Client: The target is an HTH marR-type domain-containing protein, with this sequence: MLVKQQAVRPAGLTVAQYAALLVLNDHPGVSAAELARRCRVTPQTMTTILRNLEAADLIVRVPHEVHRNVLETRLTEAGRAAFEVADERASAVERRLADEFSAEERETLRALLARCSKVLTEQA

The starting nanobody is: QVQLQESGGGLVQPGSSLRLSCAASGFNFEHARMAWVRQAPGKGPEWVSSINSSGSDTWYATSVKGRFSISRDNPSKTLYLQMNSLRPEDSAVYYCAREISFGLLGEYLYRGQGTQVTVSS

Backbone model:
Amino acid sequence: MLVKQQAVRPAGLTVAQYAALLVLNDHPGVSAAELARRCRVTPQTMTTILRNLEAADLIVRVPHEVHRNVLETRLTEAGRAAFEVADERASAVERRLADEFSAEERETLRALLARCSKVLTEQA
Amino acid sequence: QVQLQESGGGLVQPGSSLRLSCAASGFNFEHARMAWVRQAPGKGPEWVSSINSSGSDTWYATSVKGRFSISRDNPSKTLYLQMNSLRPEDSAVYYCAREISFGLLGEYLYRGQGTQVTVSS
């Protein structure tokens, strides 16, 4: 997470913003509700993410042609370009890990980190 | 609904070539970074190669660099892997995958059912 956060930071994106742009890149025109579900965040969290992305001119939100109370969300050209830069940098991190560690080693590490996280959040 | 369907695998001898294909639908293939991932029996998934949305940049695992070539045809929504100088250690099920930054967990990759490549004398 920290390494992926650093990979997307030069494009001005948090990991959450990157995830939202990824879904919009693959599925343009989805509603904010659908986007929140795909990104596994609350609707309130998605509203904050989209406000920041719109303020940075990375997305546009337009009324649906038929159901004008529904907003469709789409990448701008700048949003697509920012996503591509961040995506390339983040994927380079994953490729280095794939070359350095076996799949079994990565799975062991993931499981150990999950146990650490569970202990820390439950023992607060 | 995202669909990825691999084909072109088979049983071949060492030194042979194969070309794998992957038909994609249900997402903006032409804007997606794509990958080939393989899994041998009793082992975890191994990243093989990636290609950016336009096809202008490609990346390879050290184990296949110089022997494999990834390509794509965006109008036909098809991903390819040309595999040359095949070795027995290349034997695996090969999966076409939508590559994302969260791929370490595997649960964020769209992937197909795979195509079997077996290299033996």

Consultant: Every structure and binding outcome here is a computed prediction, with no experimental measurement behind it.

Client: Numbering each chain sequentially, does the binder mutation Y110S tighten or loosen the modelled complex?

Consultant: It loosens it. Y110, in CDR3, only grazes the target's D26, H27 and R38, yet with serine the binder has no reliable placement. The ring may give support that a short side chain cannot. The starting sequence remains the working design.

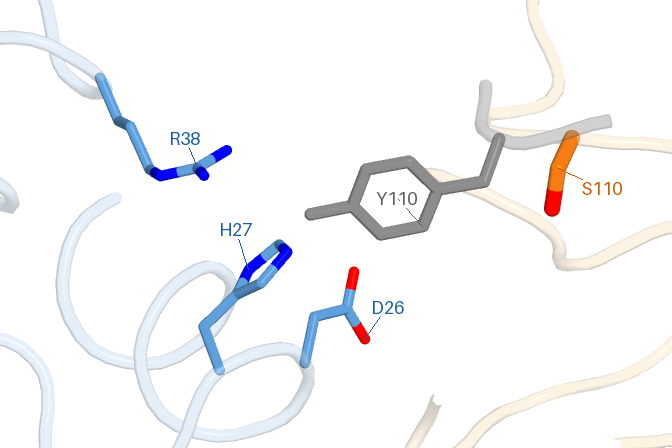
Y110S near target D26, H27 and R38, with the old side chain gray, the new one orange and target residues blue. Each close-up shows one of several predicted models, with close polar atoms joined by dashes; the text goes by what most predictions agree on, which may be fewer bonds.

Client: How does F27W change binding?

Consultant: It leaves predicted binding about as is. In CDR1, tryptophan rests against the target's D26 and H27, which phenylalanine only skims. Elsewhere, binder R33 is no longer near the like-charged target R95, but binder F102 loses its packing with target Y18. These changes may offset each other, and the mutation is not kept.

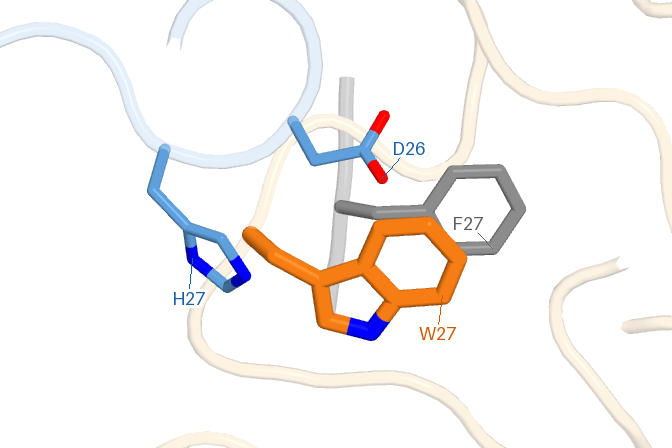
F27W beside target D26 and H27.

Client: Is binding preserved in the F27Y mutant?

Consultant: Preserved and improved, in the prediction. Tyrosine adds a hydroxyl to the ring, but it brushes the target's D26 and H27 as lightly as phenylalanine does, so the contacts don't explain the gain. F27Y joins the working design.

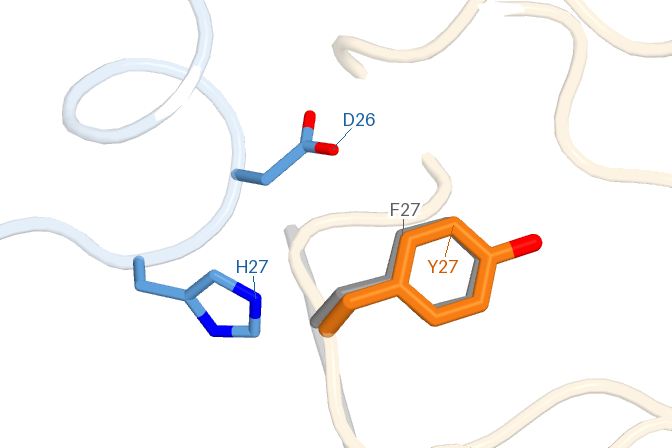
F27Y beside target D26 and H27.

Client: Would you label R98K beneficial, detrimental or neutral?

Consultant: Detrimental, as modelled. R98 in CDR3 forms a salt bridge with target D26, and the lysine mutant cannot be placed with confidence. Both residues are positive, which suggests that arginine's reach or its broad, hydrogen-bonding guanidinium group matters beyond charge. R98 stays.

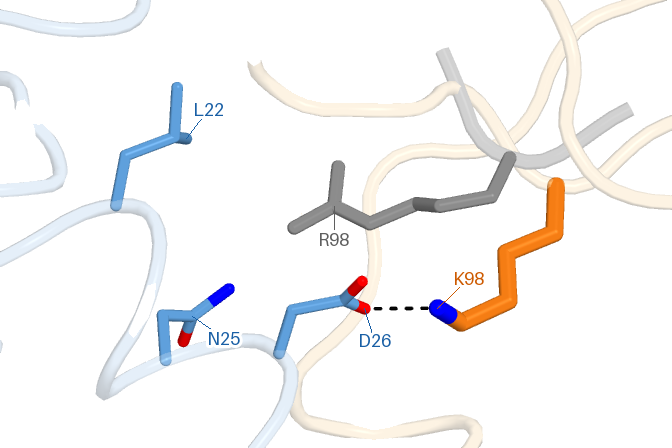
R98K with target L22, N25 and D26.

Client: In the model, does I100K tighten or loosen the complex?

Consultant: It loosens it greatly. I100 in CDR3 lies against target L22, and no convincing bound arrangement emerges with lysine. A long, charged side chain is probably hard to accommodate beside that leucine. The working design is unchanged.

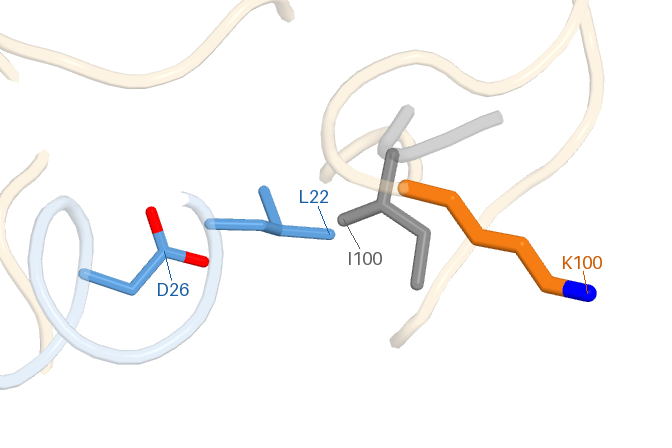
I100K laid onto the earlier design's pose, with target L22 and D26.

Client: Briefly, what does H31M do to binding?

Consultant: It erodes predicted binding. H31 in CDR1 hydrogen-bonds through its backbone to target N25, while the mutant's placement is uncertain. Methionine has the same backbone, so that bond alone doesn't explain the result; perhaps the histidine ring helps position the loop. H31 stays.

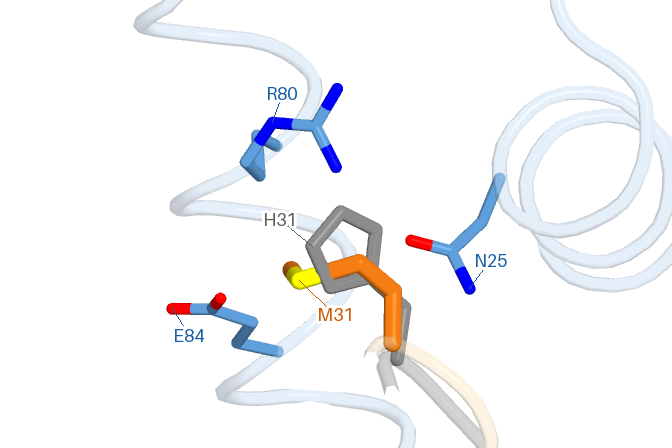
H31M with target N25, R80 and E84.

Client: Does the F102L mutant preserve binding?

Consultant: Yes, and it is predicted to improve it. In the working design, F102 in CDR3 sits against the target's E94, L97 and R106, with a backbone hydrogen bond to E94. Leucine instead nestles against the target's Y18, A19 and L22, a largely hydrophobic patch that may suit its smaller, branched shape. Binder S101 also gains a hydrogen bond to target E94, and binder L104 meets target L97. F102L is carried forward.

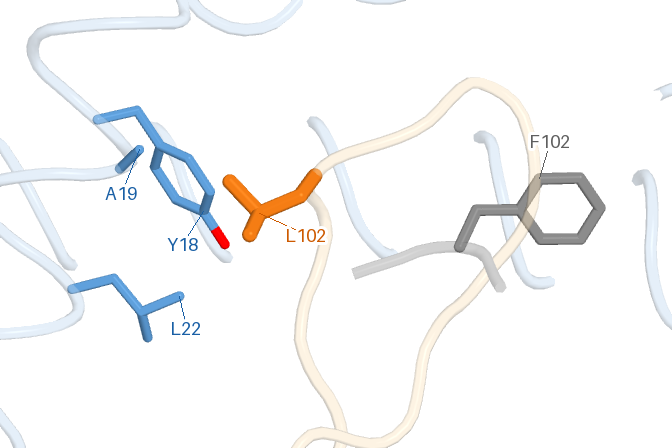
F102L with target Y18, A19 and L22, the old binder laid onto the new pose.

Client: On this background, does Y110S tighten or loosen the complex?

Consultant: It loosens the modelled complex severely. Binder Y110 now hydrogen-bonds to target H27, and the serine mutant has no dependable binding position. Serine also carries a hydroxyl, but presumably holds it too close to the backbone to reach. Y110 stays.

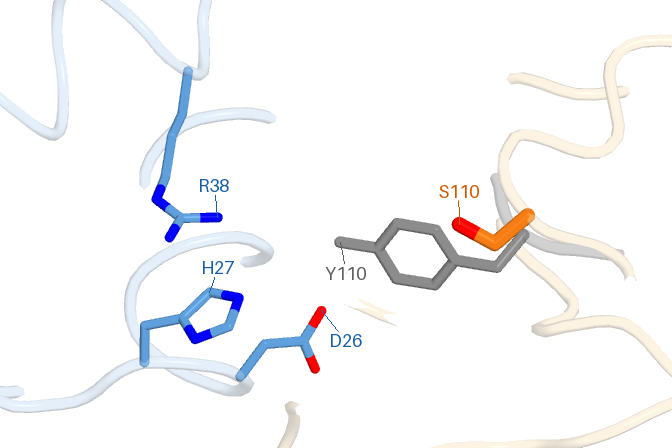
Y110S with target D26, H27 and R38.

Client: How does W59Q change binding, in short?

Consultant: It weakens predicted binding. Both residues at this CDR2 position lie against target R95, although binder L102 loses its contact with target L22 in the mutant. An indole ring offers arginine a broad, electron-rich face, which glutamine probably cannot replace. W59 is retained.

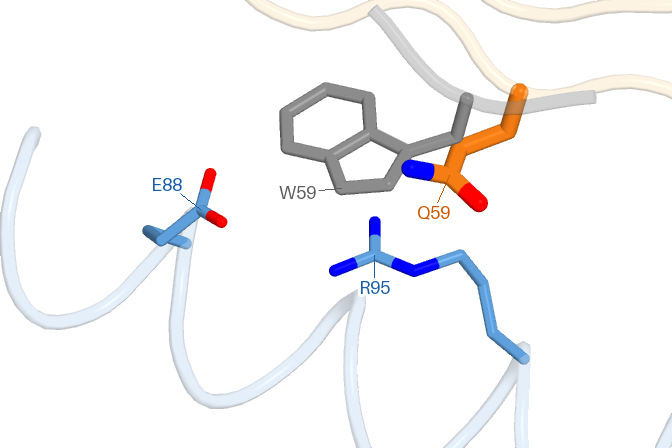
W59Q beside target E88 and R95.

Client: Is binding preserved with S101G?

Consultant: Preserved and improved, according to the model. S101 in CDR3 contacts target A90 and hydrogen-bonds to target E94. Glycine instead makes backbone hydrogen bonds to the target's Y18 and D87. Binder R33 gains packing and a salt bridge with target E88, plus a hydrogen bond to target S91, while binder L102 and L104 lose touch with target L22 and L97, respectively. Removing the side chain may let the loop settle closer to the helices. S101G enters the working design.

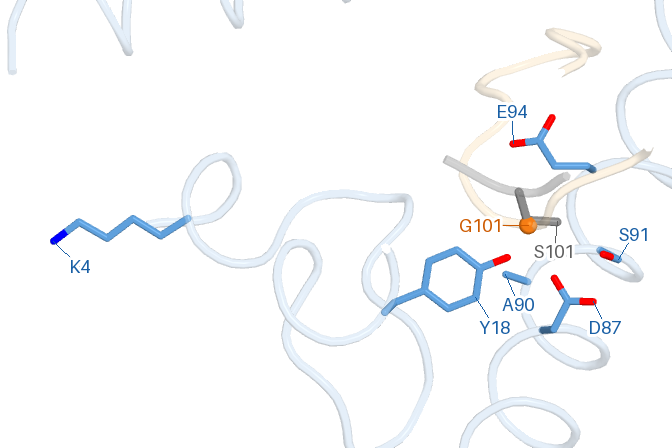
S101G among target K4, Y18, D87, A90, S91 and E94.

Client: Which label fits Y27I: beneficial, detrimental or neutral?

Consultant: Detrimental, by prediction. Binder Y27 now leans on target D26, which isoleucine scarcely reaches. The backbone hydrogen bond between binder N28 and target D26 disappears, as does the one between binder G101 and target D87. A flat ring may seat CDR1 better than a shorter, branched side chain. Y27 stays.

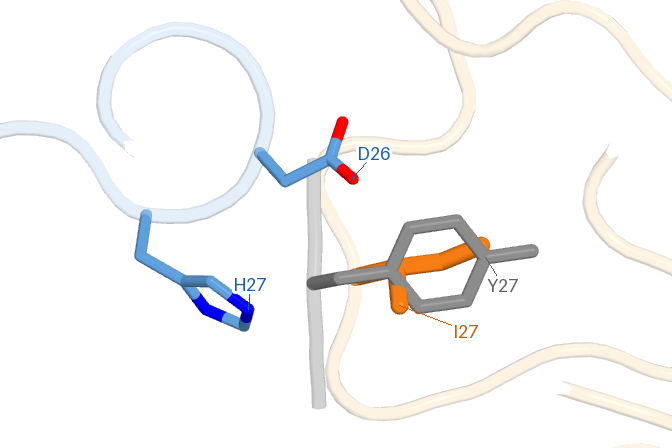
Y27I beside target D26 and H27.

Client: Does W59I make the computed complex tighter or looser?

Consultant: Much looser. Binder W59 lies against the target's E88 and R95, and isoleucine leaves the complex without a trustworthy arrangement. Since both polar glutamine and hydrophobic isoleucine fall short, tryptophan's large, flat surface is probably what counts. It remains in the working design.

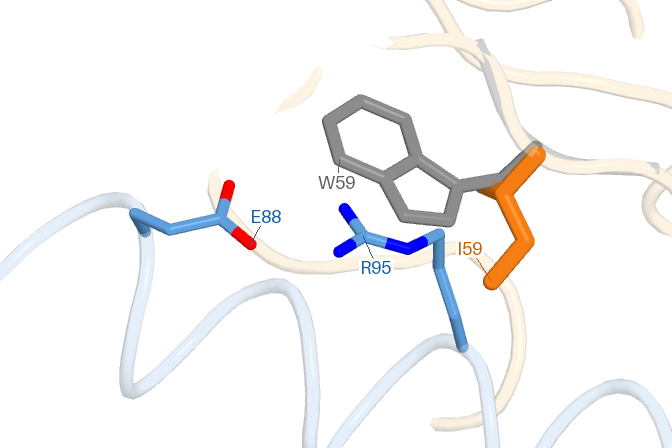
W59I laid onto the earlier design's pose, with target E88 and R95.

Client: Sum up how I100S changes binding.

Consultant: It boosts predicted binding. Serine keeps isoleucine's contact with target L22, and binder L102 regains its own contact with that leucine. Meanwhile, binder R33 loses its hydrogen bond and packing with target S91, and binder G101 its bond to target D87. Taken with the lysine mutant, this suggests that space is limited at position 100, where a small residue may leave room for L102. I100S is carried forward.

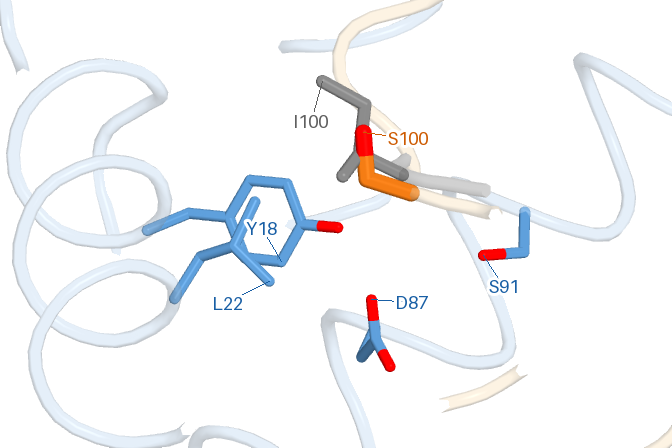
I100S with target Y18, L22, D87 and S91.

Client: Is binding preserved in the S50G mutant?

Consultant: No, it's predicted to fall. S50 in CDR2 makes only glancing contact with target R95, and glycine makes no consistent contact. The salt bridge from binder E99 to target R95 is lost, along with the packing of binder W47 against target D99. Serine may help hold those binder residues in place, and it stays.

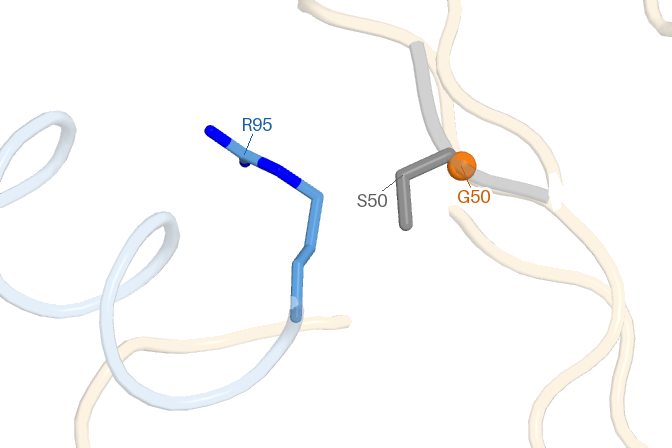
S50G near target R95.

Client: Is Y108K beneficial, detrimental or neutral?

Consultant: About neutral in the model. Neither residue at this CDR3 position keeps steady contact with the target, which may explain the tolerance. Binder L104 gains packing with the target's E94 and R95, while binder G101 loses its backbone bond to target K4 and binder L105 its contact with target R110. The working design keeps Y108.

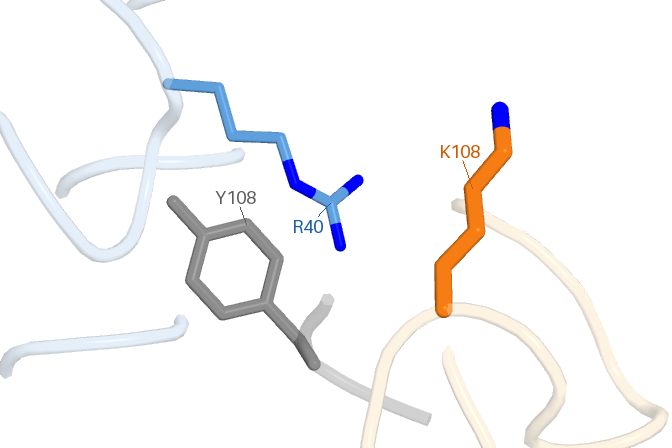
Y108K with target R40, the old binder laid onto the new pose.

Client: Does G101S tighten or loosen the modelled complex?

Consultant: It loosens it. Binder G101 makes backbone hydrogen bonds to the target's K4 and Y18, whereas serine merely brushes those residues and the target's L22, A90, S91 and E94. Binder R33 recovers its hydrogen bond and packing with target S91, apparently without compensating. Again, a side chain here seems to hinder the backbone's approach, so G101 stays.

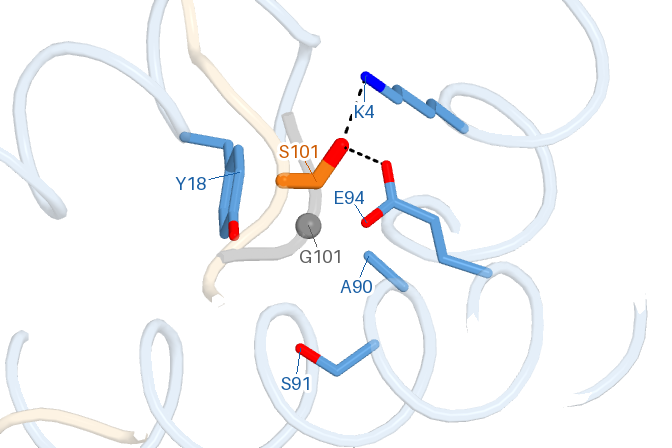
G101S among target K4, Y18, A90, S91 and E94.

Client: Which design ranks best overall?

Consultant: The F27Y/I100S/S101G/F102L mutant, which ranks far above the start and has a confidently predicted interface. Its sequence is: QVQLQESGGGLVQPGSSLRLSCAASGYNFEHARMAWVRQAPGKGPEWVSSINSSGSDTWYATSVKGRFSISRDNPSKTLYLQMNSLRPEDSAVYYCARESGLGLLGEYLYRGQGTQVTVSS

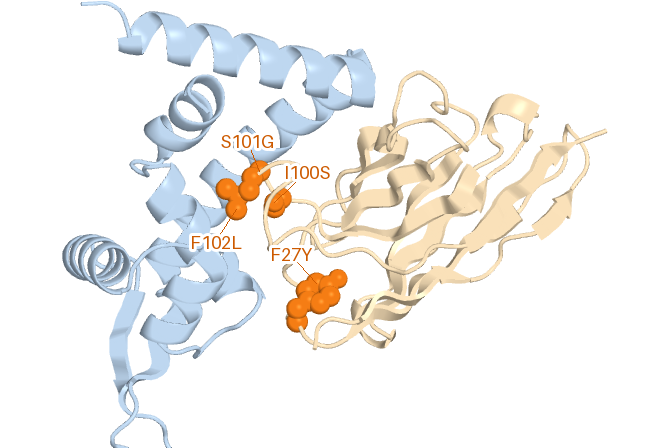
The whole final complex, with the target pale blue, the binder pale orange and side chains that differ from the start as orange spheres.

Client: What does this target want from a binder?

Consultant: The predictions favor compact CDR3 residues at the target's Y18, A19 and L22 patch: a small serine at 100, glycine at 101 with its backbone bonding to target K4 and Y18, and leucine at 102 for hydrophobic packing.

Around that patch, they favor complementary charges, pairing binder R98 with target D26, binder R33 with target D87 and E88, and binder E99 with target R95. Binder W47 and W59 supply aromatic surfaces for that same arginine. Along target N25 to H27, the favored arrangement has tyrosines at binder positions 27 and 110, with hydrogen bonds from binder N28 and H31. Binder T62 and L105 add contacts to target D99 and R110, respectively. The roles of N28, R33, W47, T62, E99 and L105 rest on modelled contacts alone, since no mutant changes them.

The predictions argue against lysine at binder positions 98 or 100, serine at 101, and trading the rings at 27, 59 or 110 for smaller, nonaromatic side chains. They also favor keeping H31 and S50, even though those side chains make little direct contact with the target.